The binding site on this DUF433 domain-containing protein from a Poribacteria bacterium mixes greasy and charged chemistry. Its helices expose aliphatic and aromatic side chains among acids and bases, so a binder has to cover nonpolar surface without stranding the neighbouring charges. We start from a helical minibinder of 75 residues. Every structure and binding outcome here is computed, not measured.

Target sequence: MDLRDYFDFIDDTSIRIKGHRVYIDEVLEEHLKGKAPEEILYCFKNLPLEKIYATLLYYEVNKVEIDAYLQRVRQYHEKSRQEWQTTQGPTLAIVEERNRLKKERERLIAEGKFDPILDRPAS

Starting binder: SIMTPGELQAYKKQYEDLQDKFMEALLKWLKEQDLTYDEFKKYPTLGRIRLPEESQQMLLEIKRMHDEIQRQLNQ

Predicted structure:
């Protein structure tokens, strides 16, 4: 069995562990913090220890290439985080607040505690 | 340009309908990802959890409509 068979090589920032929505950079960042494989096991829902060890071994065998991959992923995440903070996050907050107020109003109307004509609590 | 009160009311209705459509699509997509809304909001690295392209386009249009409504109210 080739060690590469554990992974989906999707693009320059995405090497995913087959059968999971976990990417190797997520596992490797915990490893680089100093966590043992058994500690990493508790960080990822349904990720078996075998696949964690396969990821760590793949890293050690391909260190130069995977270090470059990790750097590309860090840069990509930083760009995505900036886009979220400046545009998507604030707009989602607007939508979320309006949805919350709408549901609260509907609940109060159903309970007879809101006057929809005056758009205020009925008392 | 300036909207009449009736035009603004219709535009606000479209804006609110788009927000409802976005929330429905978002909740369906989160279910497909096996994520609750609270988990999505608490996730520390949003870079790996990306909104679908269609959802991102909806947010852009919602922002555009929001800004236009604010502009009309400042007339």
């Amino acid at each position: 069995m080739d060690l590469r068979d554990y992974f989906d090589f999707i693009d320059d920032t995405s090497i995913r562990i087959k059968g999971h929505r976990v990417y190797i950079d997520e596992v490797l960042e915990e490893h680089l913090k100093g966590k043992a494989p058994e500690e990493i096991l508790y960080c990822f829902k349904n990720l078996p220890l075998e696949k964690i060890y396969a990821t760590l071994l793949y890293y050690e065998v391909n260190k130069v290439e995977i270090d470059a991959y990790l750097q590309r992923v860090r840069q990509y995440h930083e760009k995505s985080r900036q886009e979220w903070q400046t545009t998507q996050g604030p707009t989602l907050a607007i939508v979320e607040e309006r949805n919350r107020l709408k549901k609260e109003r509907e609940r109060l109307i159903a309970e007879g505690k809101f006057d929809p004509i005056l758009d205020r609590p009925a008392s | 340009s300036i909207m009449t009160p009736g035009e603004l009311q219709a535009y606000k209705k479209q804006y609110e309908d788009l927000q409802d459509k976005f929330m429905e699509a978002l909740l369906k997509w989160l279910k497909e990802q096996d994520l609750t809304y609270d988990e999505f909001k608490k996730y520390p690295t949003l870079g790996r959890i990306r909104l679908p392209e269609e959802s991102q386009q909806m947010l852009l249009e919602i922002k555009r409509m929001h800004d236009e409504i604010q502009r009309q109210l400042n007339q």

Each candidate is made from the baseline, the best design so far, and compared with it.

## Candidate 1: F22L+L26M+R48S

In binder helix 1, Phe22 rests on the target's Leu92 and Val95, while Leu26 grazes Leu92. The binder's loop residue Arg48 lies against target Tyr23, pairs with Asp25 and hydrogen-bonds to the Thr13 backbone. Grafting F22L+L26M+R48S onto the baseline greatly loosens its predicted grip. No reliable pose emerges. Losing the ring or the arginine could be responsible, but their effects cannot be separated.

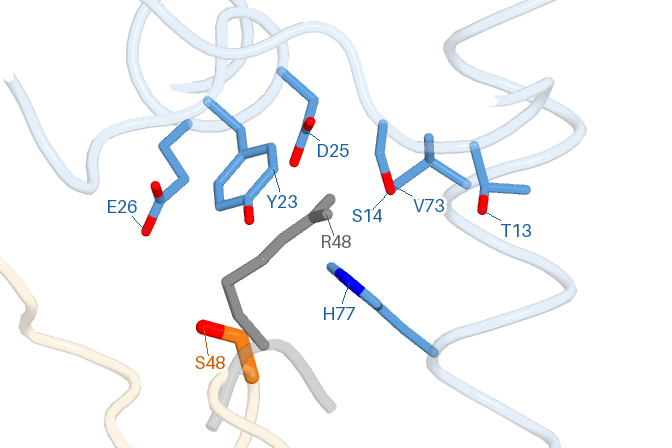
R48S laid onto the baseline pose near target Thr13, Tyr23 and Asp25, with the old side chain gray, the new one orange and target residues blue. Dashes in these pictures mark polar contacts in a single prediction; the text goes by what most predictions agree on, which may be fewer bonds.

## Candidate 2: E16W+M23T+L35Q

On binder helix 1, Glu16 leans on target Arg98, and Met23 on target Val95 and Asn99. The binder's loop residue Leu35 meets target Arg21. With E16W+M23T+L35Q, the modelled interaction is essentially undisturbed, and the baseline stays.

Trp16 covers target Arg98 and adds a backbone hydrogen bond, and Thr23 hydrogen-bonds to target Asn99. However, Gln35 only brushes target Arg21, and binder Phe22 leaves target Val95. Gains and losses may cancel.

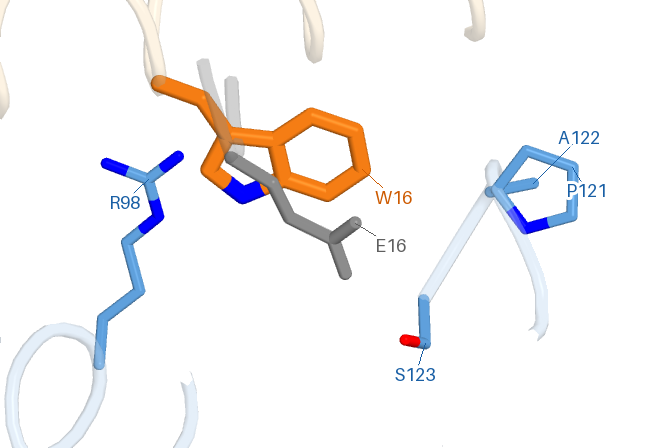
E16W beside target Arg98, Pro121, Ala122 and Ser123.

## Candidate 3: M23T+L46M+R48Y

Binder Met23 and Arg48 change again, now with Leu46, which sits in helix 2 against target Trp84. M23T+L46M+R48Y leaves the predicted hold about as it was and is not kept.

Thr23 again bonds to target Asn99, and Met46 stays on target Trp84. Tyr48 lies against the target's Tyr23, Glu26 and His77 and hydrogen-bonds to its Asp25, so tyrosine can apparently do some of arginine's work. Binder Gln19 takes over from Glu16 on target Arg98, while binder Phe22 loses target Val95.

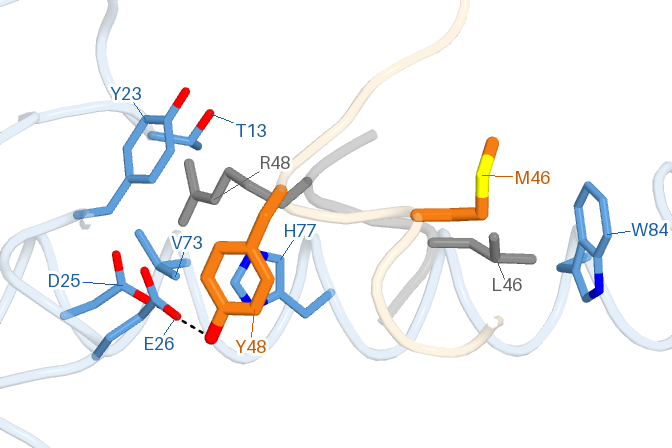
R48Y and L46M with target Tyr23, Asp25, Glu26, His77 and Trp84.

## Candidate 4: D20P

Asp20, in binder helix 1, forms salt bridges with target Arg98 and Lys102. Given D20P, binding is expected to be sharply diminished. The binder can no longer be placed with confidence. Proline removes the charge and lacks the backbone NH that a helix needs, so both the ion pairs and the helix probably suffer.

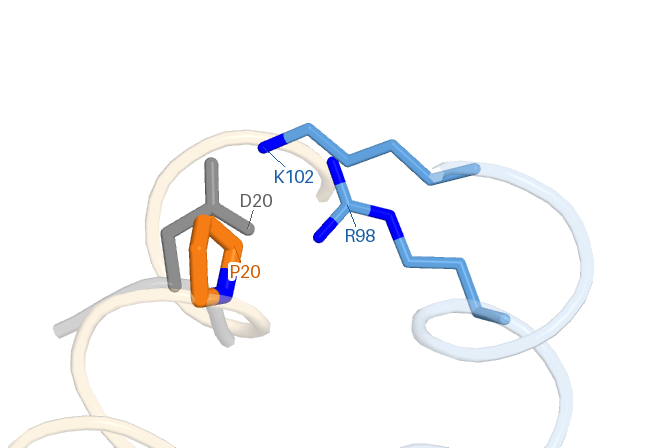
D20P laid onto the baseline pose, facing target Arg98 and Lys102.

## Candidate 5: Y37M

Tyr37, in binder helix 2, lies against target Glu96 and hydrogen-bonds to it. Y37M may render the binder far less potent, according to the prediction, which yields no dependable pose. Methionine has neither a rigid ring nor a hydroxyl to offer the carboxylate, and either loss could matter.

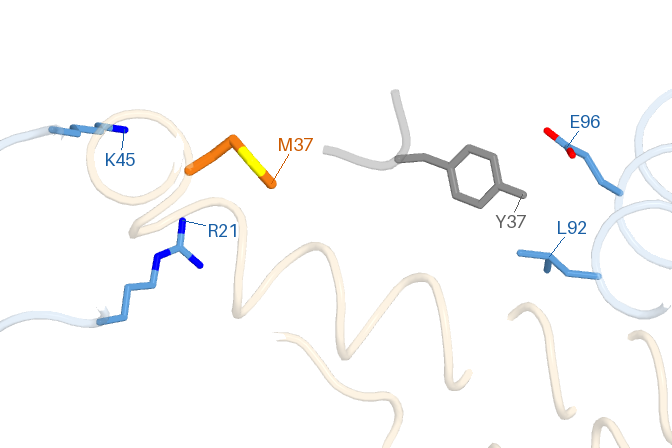
Y37M laid onto the baseline pose near target Arg21, Lys45, Leu92 and Glu96.

## Candidate 6: L46M

Binder Leu46, which contacts target Trp84, now changes alone. The L46M variant's computed binding is on par with that of the baseline, which is retained. Met46 keeps the tryptophan contact, and binder Phe40 settles onto target Leu92. The indole seems to accept either medium-sized nonpolar side chain.

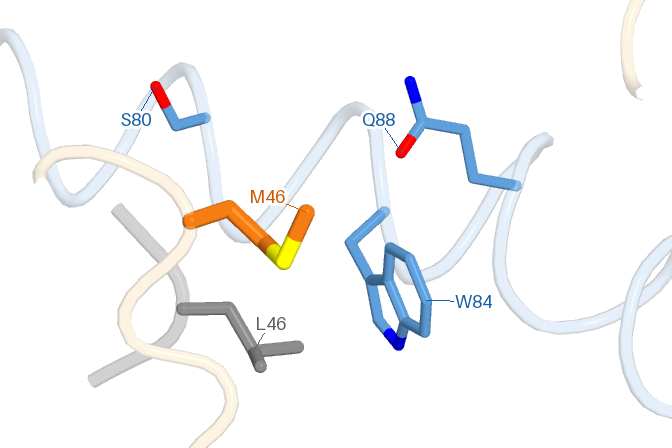
L46M with target Ser80, Trp84 and Gln88.

## Candidate 7: D34Y+R48N+K63N

The binder's loop residue Asp34 makes a backbone hydrogen bond to target Arg21 and a salt bridge with target Lys45. Binder Arg48 pairs with target Asp25, and Lys63 in helix 3 skims target Thr87 and Thr91. Grafting on D34Y+R48N+K63N loosens the predicted grip severely, leaving no trustworthy pose. Lost salt bridges are a plausible cause, though no single change can be blamed.

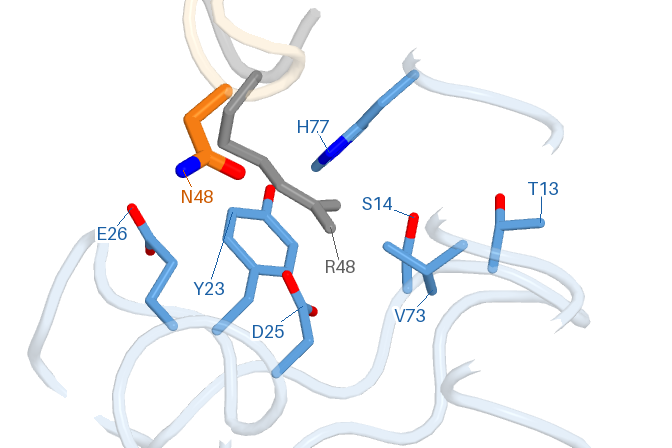
R48N laid onto the baseline pose near target Thr13, Tyr23 and Asp25.

## Candidate 8: L51V

Leu51, in the loop after binder helix 2, also touches target Trp84. Under L51V, the computed interaction is largely undisturbed, and the change is set aside. The shorter Val51 makes no lasting contact. Binder Thr45 replaces Leu46 against target Trp84, and binder Arg48 gains a hydrogen bond to target Tyr69, which may compensate.

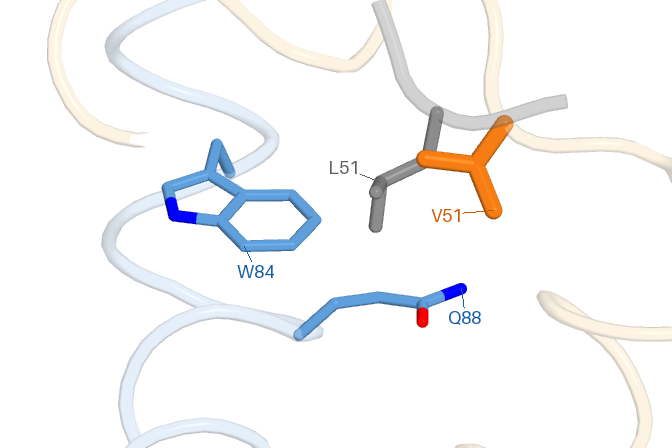
L51V near target Trp84 and Gln88.

## Candidate 9: P44I+L46H+L60A

In binder helix 2, Pro44 has no stable target contact and Leu46 rests on target Trp84. Leu60, in helix 3, just reaches target Thr87. P44I+L46H+L60A leaves the predicted hold much tighter, and this candidate becomes the baseline.

Ile44 now covers target Trp84, while His46 lies against target His77. Their neighbours engage too: binder Lys42 pairs with target Glu26, binder Tyr43 hydrogen-bonds to the backbone of target Arg21, and binder Thr45 bonds backbone to backbone with target Arg81. Replacing proline may let helix 2 seat more closely, but the credit belongs to the changes as a set.

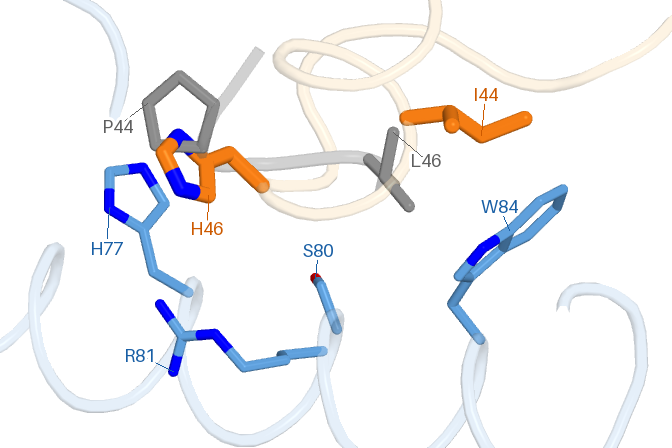
L46H and P44I, with the old binder laid onto the new pose, beside target His77, Ser80, Arg81 and Trp84.

## Candidate 10: Y37L+T45G+G47S

Binder Tyr37 bonds to target Glu96, and binder Thr45 engages target Arg81 and Trp84. Gly47, in the following loop, makes a backbone hydrogen bond to target Tyr76. Given Y37L+T45G+G47S, we would expect greatly diminished binding, and no pose is credible. Losing Tyr37 may be enough, as in candidate 5, although moving glycine out of a loop and into a helix could also disturb the backbone.

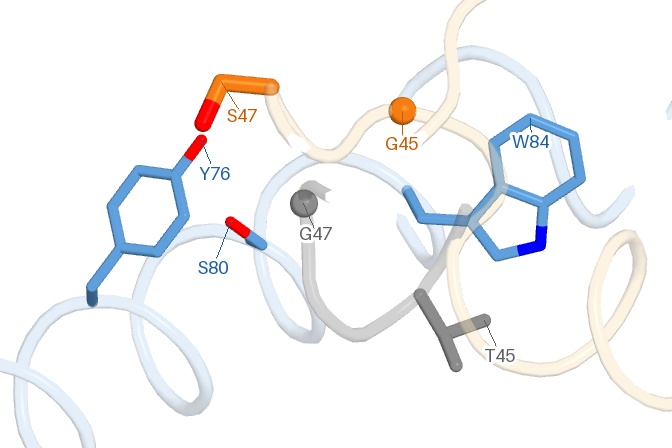
T45G and G47S laid onto the baseline pose near target Tyr76, Ser80 and Trp84.

## Candidate 11: R48E

In this baseline, binder Arg48 lies on target Tyr23, pairs with Asp25 and hydrogen-bonds to His77. R48E is predicted to render the binder far less potent. Glu48 finds no steady partner, and the pose shifts. The likely reason is that a shorter, negative side chain both forfeits these contacts and is repelled by target Asp25 and Glu26.

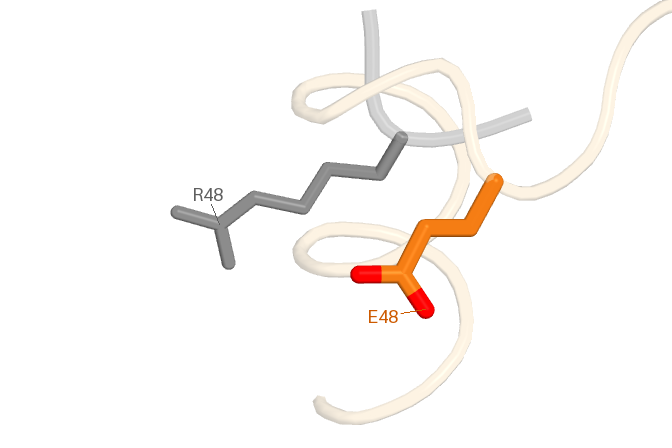
R48E, with the old binder laid onto the new pose and no target residue close enough to draw.

## Candidate 12: E39V

Glu39 sits in binder helix 2 without a persistent target contact. The E39V variant's predicted binding is stronger than the baseline's, so the change is carried forward.

Val39 makes no steady contact either. Binder Thr45 and Gly47 gain backbone hydrogen bonds to target Ser80, while binder Arg48 loses its bond to target His77. The benefit appears indirect, since contacts at position 39 do not explain it.

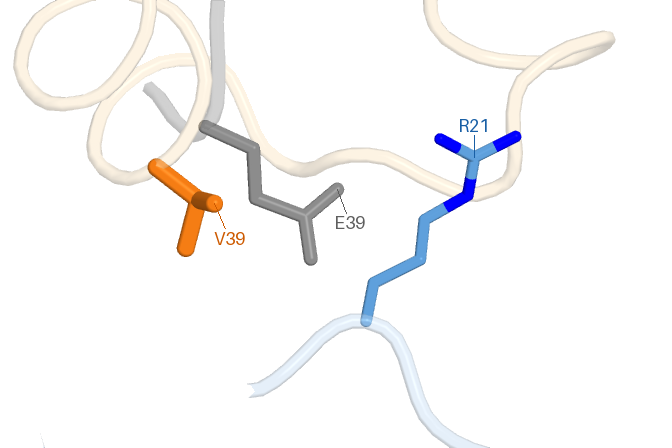
E39V with target Arg21.

## Candidate 13: Y15L+Q33R+F40L

In binder helix 1, Tyr15 grazes target Ile94 and Gln33 makes a backbone hydrogen bond to target Arg21. Phe40, in helix 2, presses on target Leu92. Grafting Y15L+Q33R+F40L onto the baseline loosens its computed grip drastically, with no reliable pose. Lost aromatic bulk or a new positive charge near target Arg21 could each contribute.

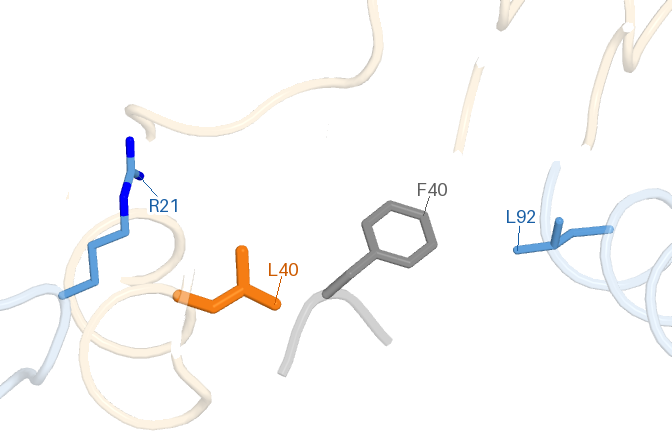
F40L laid onto the baseline pose near target Arg21 and Leu92.

## Candidate 14: H46R

His46, at the end of binder helix 2, lies against target His77. Due to H46R, the modelled interaction is badly undermined.

Arg46 keeps that contact and even adds a salt bridge with target Glu26. However, binder Thr45 and Gly47 lose their bonds to target Ser80, and binder Met23 comes off target Glu96. The long, charged side chain may unseat the neighbouring backbone at a cost that the ion pair cannot repay.

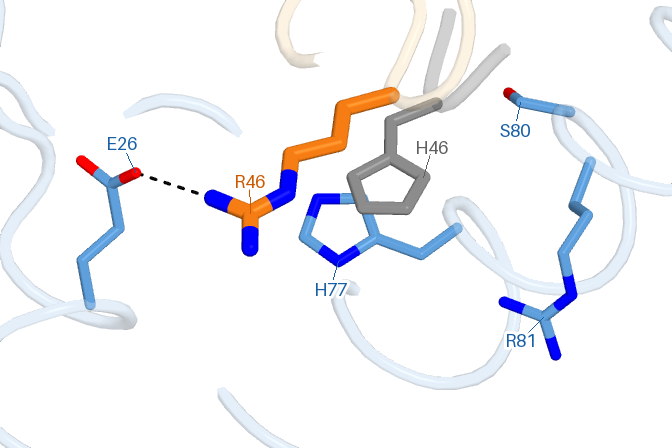
H46R with target Glu26, His77, Ser80 and Arg81.

## Candidate 15: E16S

Glu16, in binder helix 1, lies along target Arg98. E16S leaves the predicted hold far looser. Ser16 scarcely reaches the arginine, binder Met23 loses its packing against target Glu96, and binder Lys41 loses its own against target Leu92 and Glu96. Tryptophan is tolerated here in candidate 2, alongside other changes, so reach may matter more than charge.

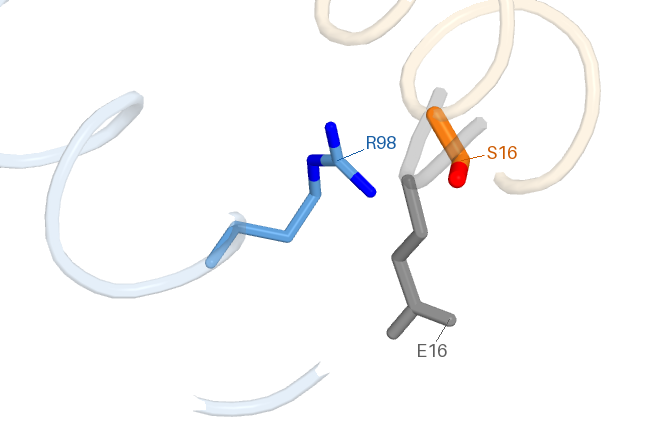
E16S beside target Arg98.

## Candidate 16: I2K+Y43N+G47S

Ile2, near the binder's N-terminus, has no regular target contact. Binder Tyr43 lies on target Tyr23 and Glu26, hydrogen-bonding to the latter and to the Arg21 backbone. Binder Gly47 makes backbone bonds to target Tyr76 and Ser80. Given I2K+Y43N+G47S, expected binding is much diminished, and the pose is uncertain. Asparagine is probably too short to replace tyrosine. G47S is also suspect after candidate 10, but neither candidate isolates it.

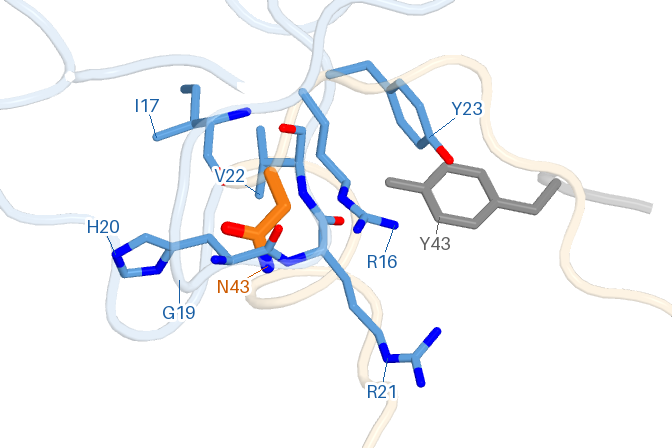
Y43N laid onto the baseline pose near target His20, Arg21, Val22 and Tyr23.

## Candidate 17: H66E

His66, in binder helix 3, rests on target Ile94. H66E may leave the binder about equally potent by prediction, and it is not adopted. Glu66 only skims the isoleucine, which suggests that this contact contributes little.

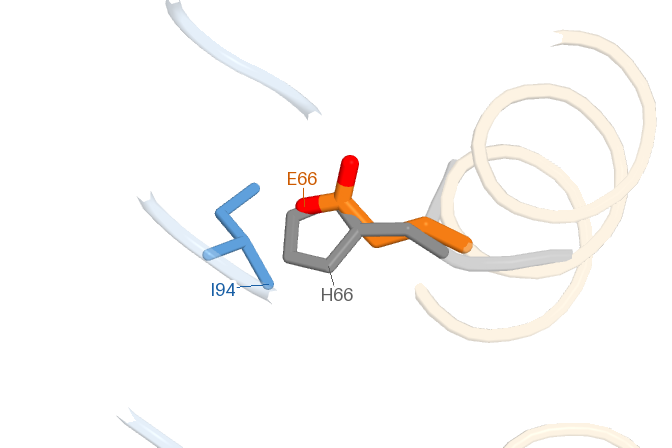
H66E beside target Ile94.

## Candidate 18: M23N+R48Y+K63Y

Binder Met23 spans target Val95, Glu96 and Asn99. Binder Arg48 engages target Thr13, Tyr23 and Asp25, and binder Lys63 touches target Thr91. The M23N+R48Y+K63Y variant's computed binding is far weaker than the baseline's.

Asn23 trades packing for a hydrogen bond to target Asn99, and Tyr63 stays on target Thr91. Tyr48 keeps only target Tyr23, without the bond to Asp25 seen in candidate 3. That may help explain the different outcome, but the baseline and accompanying changes differ too.

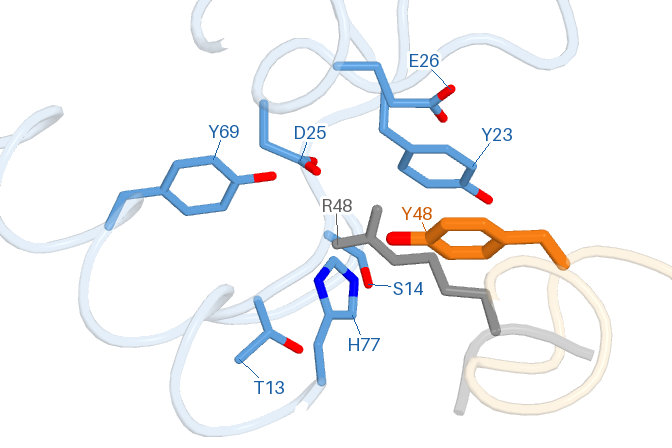
R48Y with target Thr13, Tyr23, Asp25, Glu26 and His77.

## The resulting design

The best design is candidate 12, which carries E39V+P44I+L46H+L60A and is predicted to bind far better than the start.

Final binder: SIMTPGELQAYKKQYEDLQDKFMEALLKWLKEQDLTYDVFKKYITHGRIRLPEESQQMLAEIKRMHDEIQRQLNQ

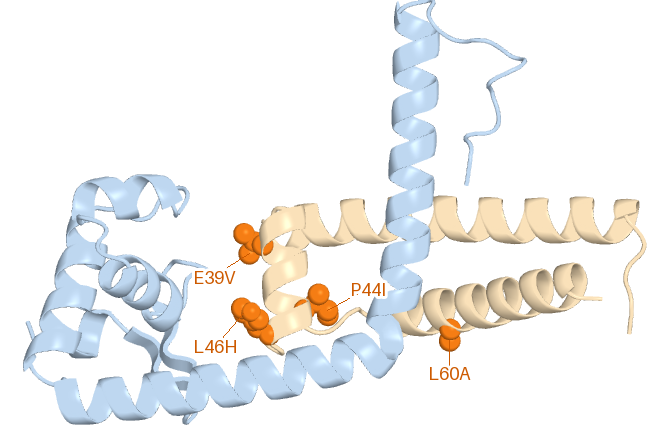
The whole final complex, with the target pale blue, the binder pale orange and side chains that differ from the start as orange spheres.

## What this target wants

On binder helix 1, the predictions favor a helix-compatible acid at position 20, facing target Arg98 and Lys102, and a side chain at 16 long enough to cover that arginine. Nonpolar Phe22 and Met23 cover the patch around target Val95, though neither is tested alone.

On helix 2, they favor tyrosine at 37 against target Glu96 and valine over glutamate at 39. The preferred arrangement also has Phe40 on target Leu92, Tyr43 bonded to target Glu26 and Ile44 on target Trp84, with support from combined changes only. Histidine suits position 46, beside target His77, and the binder backbone at Thr45 and Gly47 should stay within bonding reach of target Ser80. Position 48 is best served by a long hydrogen-bond donor for target Asp25, most dependably arginine.

The predictions argue against proline at binder position 20, serine at 16, methionine at 37, arginine at 46 and an acid at 48. Positions 51 and 66 look more forgiving.